Target: Leucine-responsive regulatory protein, from the Terrabacteria group.

Target sequence: MASIELDKKDRKILGILQRRGNIPNNELAELVNLSPSTCLRRVRRLEELGVIRGYVALLDAEKVGRSLCVFVRVKLDHKSRADVERFEQEVLKYPEVTECHVVMGEDDFLLKIMVADLNDFQKFLLDHLTAIPGLSTVISSAVLRQVKSTTELLV

Starting binder: MDEIELNEGLVRIMIALKKAGKIDEGSSLVEFYDEETYKKVLAAVKDEEVKKEAEESYRRLKERSQ

All structures and binding effects described here are computed predictions, not measurements.

## Step 1: Position 10

What does L10→K do in the binder's first helix, where leucine rests against target L118 and F121?

Result: It comes out far behind in the prediction, so the starting binder remains the reference, the best design so far. No reliable pose emerges, probably because lysine brings a charge into a hydrophobic patch.

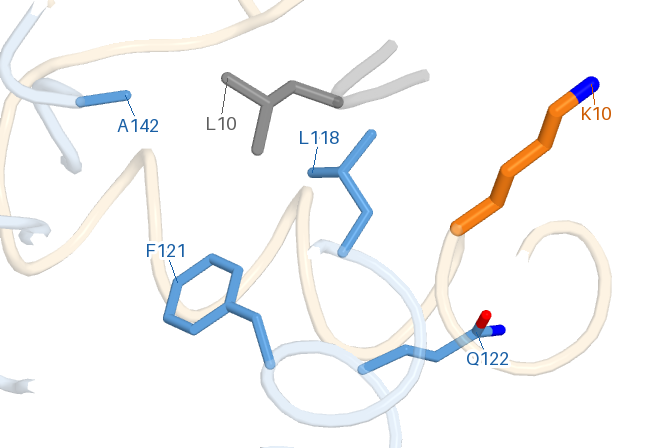
L10→K overlaid on the reference pose, with the old side chain gray, the new one orange, and target L118, F121, Q122 and A142 blue. In every panel, a dashed line is a polar contact in that particular model; some don't hold up in repeat predictions, and the text doesn't count them.

## Step 2: Position 39

Binder K39, in the second helix, has no stable target contact. Does K39→R matter?

Result: The substitution is predicted to be neutral and is not kept. Arginine preserves the charge and likewise finds no lasting partner.

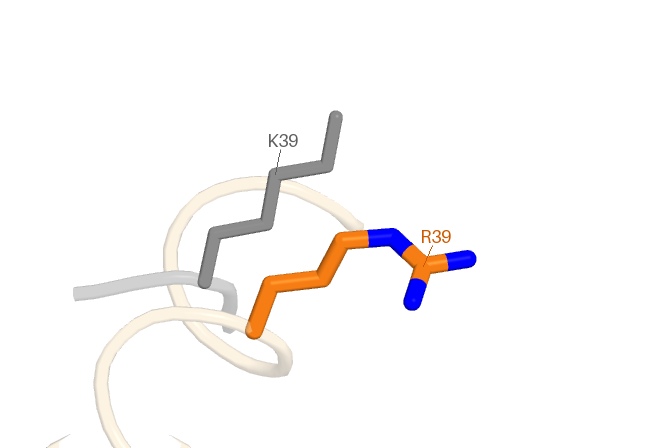
K39→R, with no target residue near enough to show.

## Step 3: Position 33

How does Y33→L fare in a binder loop where tyrosine grazes target L144?

Result: The modelled interface deteriorates sharply, and Y33 stays. The variant cannot be placed reliably, which tyrosine's faint contact does not explain.

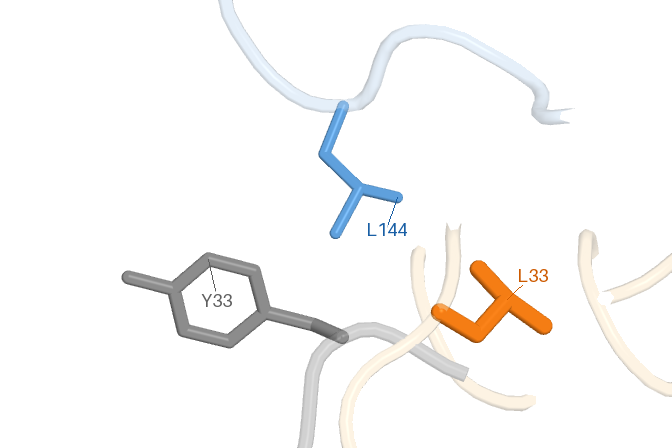
Y33→L overlaid on the reference pose beside target L144.

## Step 4: Position 6

Binder L6, in the first helix, sits against target L118 and A142. What follows from L6→S?

Result: It is predicted to diminish binding and is dropped. Serine only brushes those residues, likely being too small and polar to fill the space. Binder L10 gains contact with target S140, while binder R64 loses target I139.

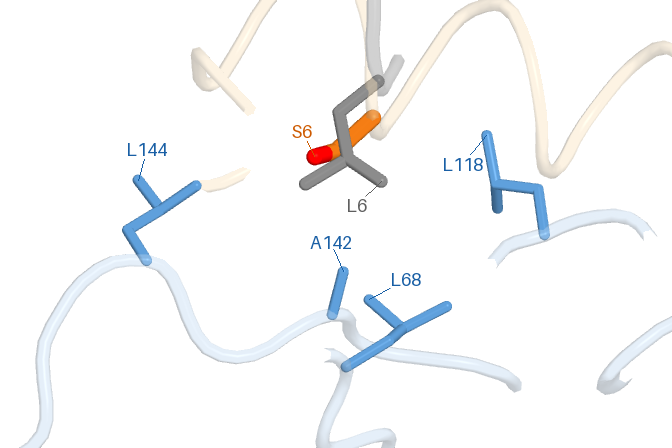
L6→S among target L68, L118, A142 and L144.

## Step 5: Positions 24 and 28

What about D24→E with S28→L? The binder's loop aspartate skims target S136, and its strand serine skims target V138.

Result: The pair comes out level in the prediction, leaving the reference unchanged. Binder L28 settles against target V138, while binder E24 holds no contact. Their separate effects are unresolved.

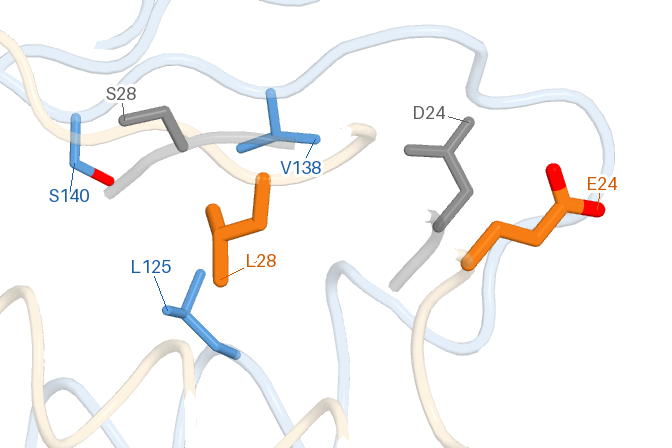
S28→L and D24→E near target L125, V138 and S140, with the old binder overlaid on the new pose.

## Step 6: Positions 6, 33, 61 and 64

How do L6→Q, Y33→F, L61→F and R64→S fare together? Binder L6 meets target L118 and A142, and binder Y33 grazes target L144. In the binder's third helix, L61 and R64 touch target I139; the arginine also contacts target E106 and forms a salt bridge with D107.

Result: The set is predicted to be strongly deleterious and is discarded. No dependable pose emerges. Lost hydrophobic packing and charge pairing may both contribute.

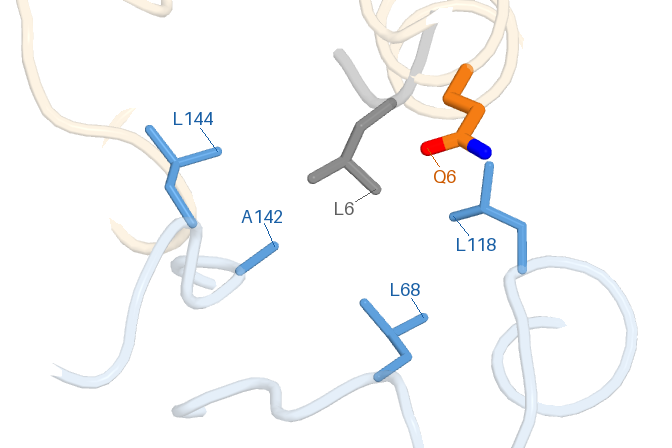
L6→Q overlaid on the reference pose near target L68, L118, A142 and L144.

## Step 7: Positions 5, 10, 23 and 64

What happens with E5→Y, L10→H, I23→M and R64→L? Binder E5 brushes target L118, L10 meets target L118 and F121, loop residue I23 touches target V138, and R64 engages target E106, D107 and I139.

Result: The variant falls far behind in the prediction, and the reference stands. Its placement is uncertain. A polar residue at position 10 is a plausible cause, echoing step 1, but is not isolated.

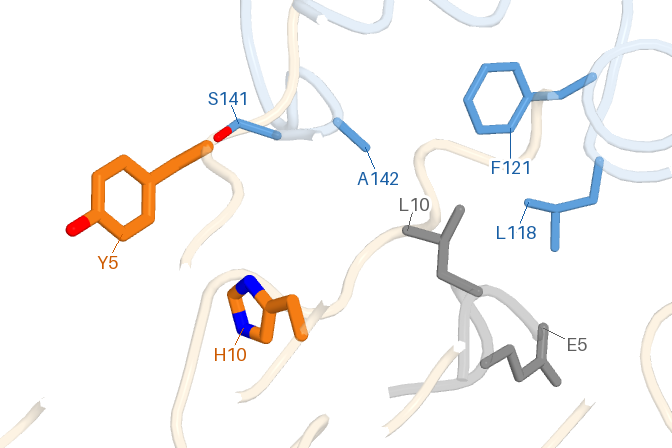
L10→H and E5→Y overlaid on the reference pose near target L118, F121, S141 and A142.

## Step 8: Positions 17, 22, 27 and 31

What do L17→I, K22→E, S27→N and E31→F do? Binder L17 contacts target L125 and L126, K22 meets target L126 and T130, and S27 skims target S136 through V138. Binder E31 pairs with target R73 and hydrogen-bonds to target S141.

Result: They are predicted to diminish binding greatly, and none is kept. No trustworthy pose remains; the missing R73 salt bridge is one possible reason.

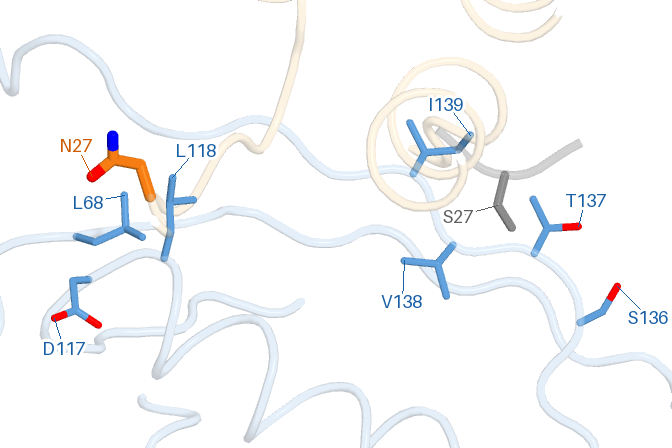
S27→N overlaid on the reference pose, with target residues including S136, T137 and V138.

## Step 9: Positions 16 and 61

Binder A16 lightly touches target Q122, and binder L61 leans on target I139. What comes of A16→L with L61→K?

Result: The modelled interface deteriorates, so both are dropped. The pose is uncertain, but crowding at position 16 or a charge beside target I139 could be responsible.

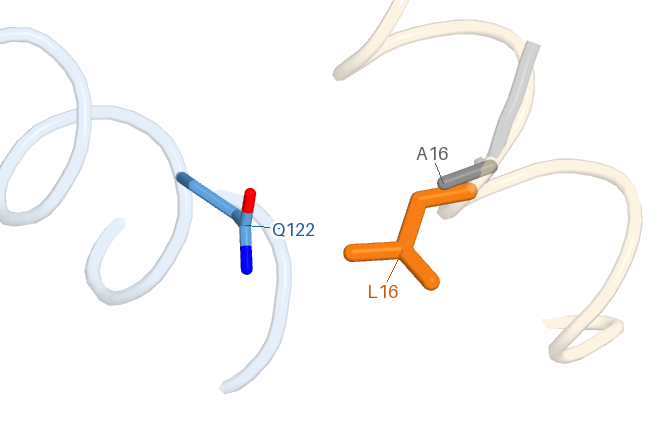
A16→L beside target Q122.

## Step 10: Positions 13 and 26

How does I13→Q combine with G26→S? The binder's first-helix isoleucine lies against target L118 and Q122; its loop glycine has no stable contact.

Result: The pair is predicted to be highly deleterious and is set aside. No convincing pose appears, perhaps because glutamine disrupts the helix's hydrophobic face, though serine could also alter the loop.

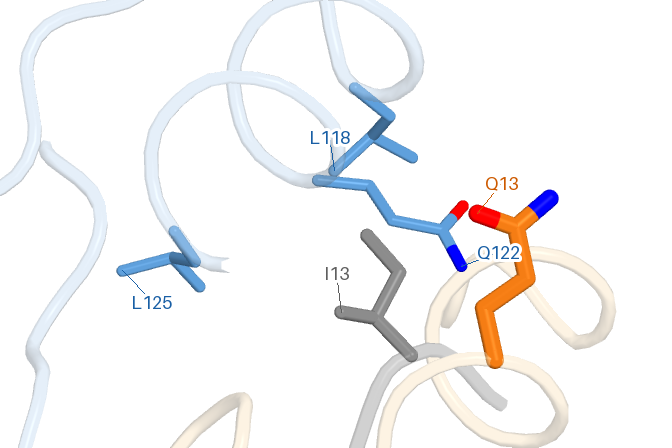
I13→Q overlaid on the reference pose near target L118, Q122 and L125.

## Step 11: Positions 5 and 64

Binder E5 grazes target L118, while binder R64 touches target E106 and I139 and pairs with target D107. What do E5→D and R64→E change?

Result: The variant comes out behind in the prediction and is not adopted. Binder D5 keeps the faint contact. Binder E64 loses the salt bridge and sits near target E106, suggesting repulsion between negative charges.

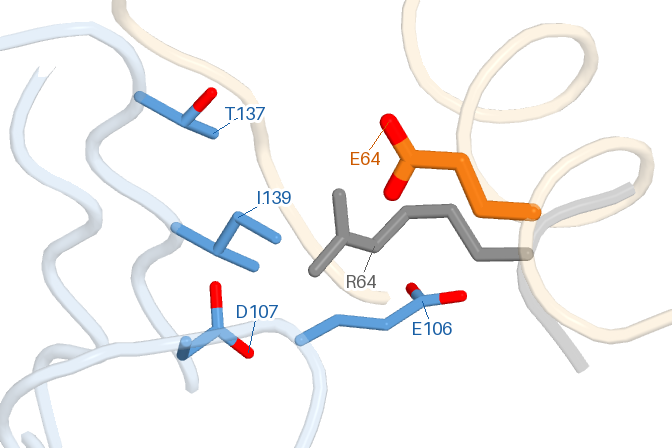
R64→E near target E106, D107, T137 and I139.

## Step 12: Positions 7, 23, 27 and 37

What follows from N7→L, I23→F, S27→L and T37→A? Binder I23 meets target V138, and binder S27 skims target S136 through V138. The binder's helical N7 and T37 lack stable contacts.

Result: The set is predicted to boost binding and becomes the reference. Binder F23 reaches target T130, L135 and V138, while binder L27 forms backbone hydrogen bonds with target S136 and V138. Binder E31 gains packing against target S141; positions 7 and 37 remain unengaged. Broader packing and strand pairing probably help, though no substitution can be credited alone.

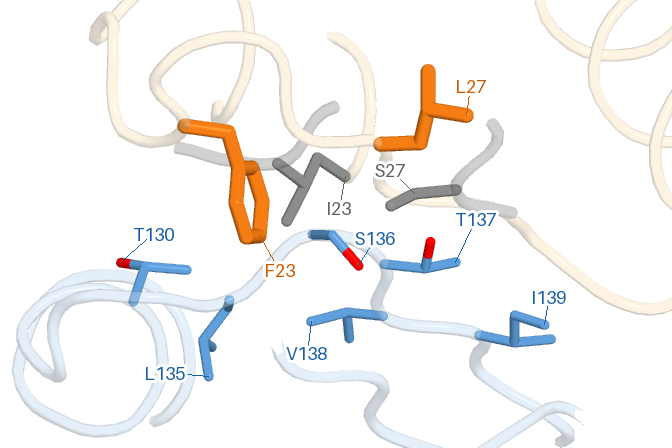
S27→L and I23→F beside target T130 and L135 through I139.

## Step 13: Position 29

Binder strand residue L29 makes backbone hydrogen bonds with target V138 and S140 and touches target I139. Does L29→M matter?

Result: It is predicted to be neutral, so leucine stays. Methionine keeps those contacts and adds target T137, while binder Y33 loses its packing against target L144. The preserved backbone pairing may explain the tolerance.

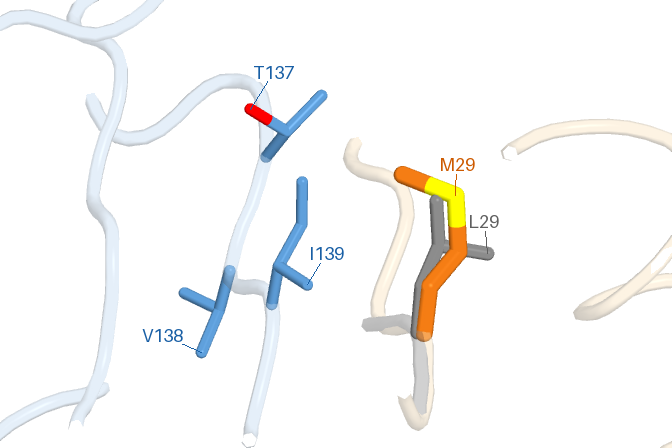
L29→M beside target T137, V138 and I139.

## Step 14: Positions 6, 22, 23 and 29

How do L6→M, K22→Y, F23→K and L29→I fare? Binder L6 meets target L118 and A142, K22 meets target L126 and T130, and F23 covers target T130, L135 and V138. Binder L29 runs along target V138 through S140.

Result: The modelled interface deteriorates severely, and the reference holds. Binder M6 adds target L68 and binder I29 retains the strand contacts, but binder Y22 keeps only target T130, and K23 holds nothing. Binder R64 also loses a salt bridge with target E106. Losing the phenylalanine's packing seems the likeliest cause, though it is not tested alone.

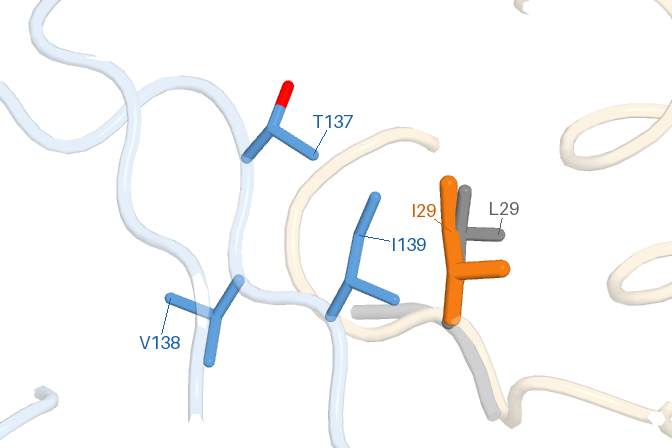
L29→I beside target T137, V138 and I139.

## Step 15: Position 28

Binder S28 brushes target V138. What does S28→L do by itself?

Result: It is predicted to be beneficial and joins the reference. Leucine nestles against target V138, a hydrophobic match that probably explains the gain. Binder L27 gains target T137, while binder K22 loses target T130. The neutral outcome in step 5 suggests that D24→E offset the benefit, or that it depends on step 12's substitutions.

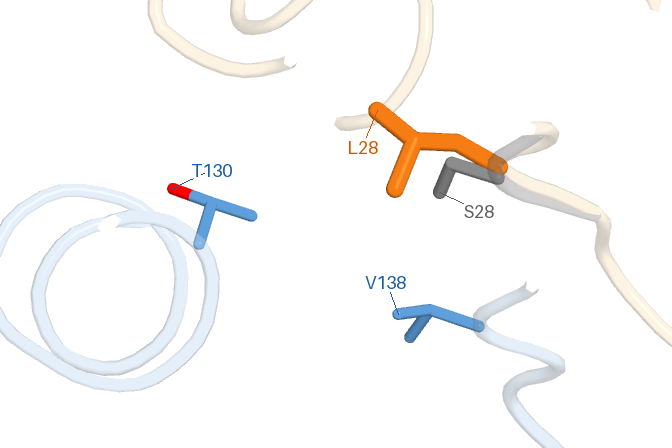
S28→L near target T130 and V138.

## Step 16: Positions 26 and 33

In the binder's loops, G26 grazes target L135 and S136, and Y33 now rests on target L144. What comes of G26→A with Y33→P?

Result: The pair comes out ahead in the prediction and is kept. Alanine fits more closely against target L135 and S136, and proline retains target L144. Binder K22 regains target T130, while binder F23 trades target V138 for L129. Added packing or stiffer loops may help. Since leucine fared poorly at position 33, hydrophobicity alone seems insufficient there.

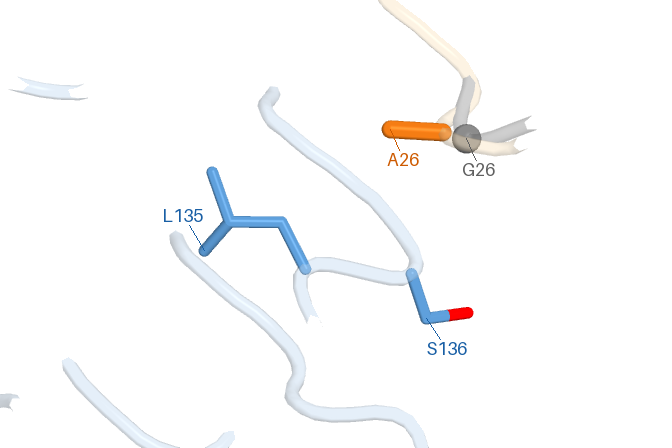
G26→A beside target L135 and S136.

## Which design is best overall?

The step 16 design comes out far ahead of the start in the prediction, with a confidently modelled interface. It carries N7→L, I23→F, G26→A, S27→L, S28→L, Y33→P and T37→A.

Final binder: MDEIELLEGLVRIMIALKKAGKFDEALLLVEFPDEEAYKKVLAAVKDEEVKKEAEESYRRLKERSQ

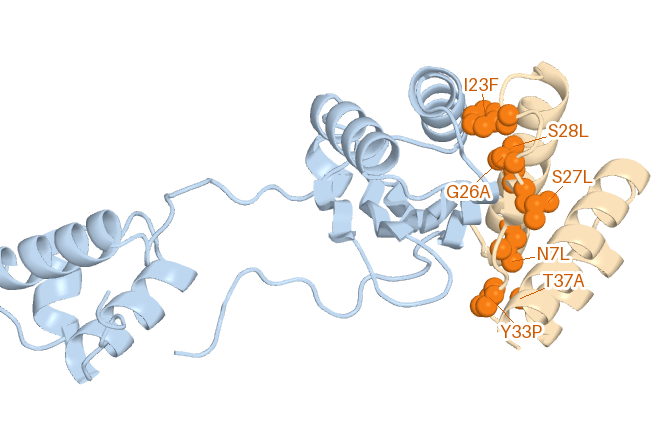
The final complex, with the target pale blue, the binder pale orange and side chains that differ from the start as orange spheres.

## What does this target want from a binder?

The predictions favor a hydrophobic helix face, binder L6, L10, I13 and L17, over target L118, F121, L125, L126 and A142. They also favor a strand whose backbone, at binder L27 and L29, pairs with target S136, V138 and S140. Nonpolar side chains surround it: bulky F23 against target L129, T130 and L135, small A26 against target L135, and L28 against target V138. Binder P33 and L61 cover target L144 and I139, respectively. Opposite charges complete the interface, with binder E31 facing target R73 and binder R64 facing target D107.

The predictions disfavor lysine at binder position 10, serine at 6 and leucine at 33. Combined substitutions also suggest, less certainly, avoiding polar or charged residues at 13, 23 and 61, and an acidic one at 64.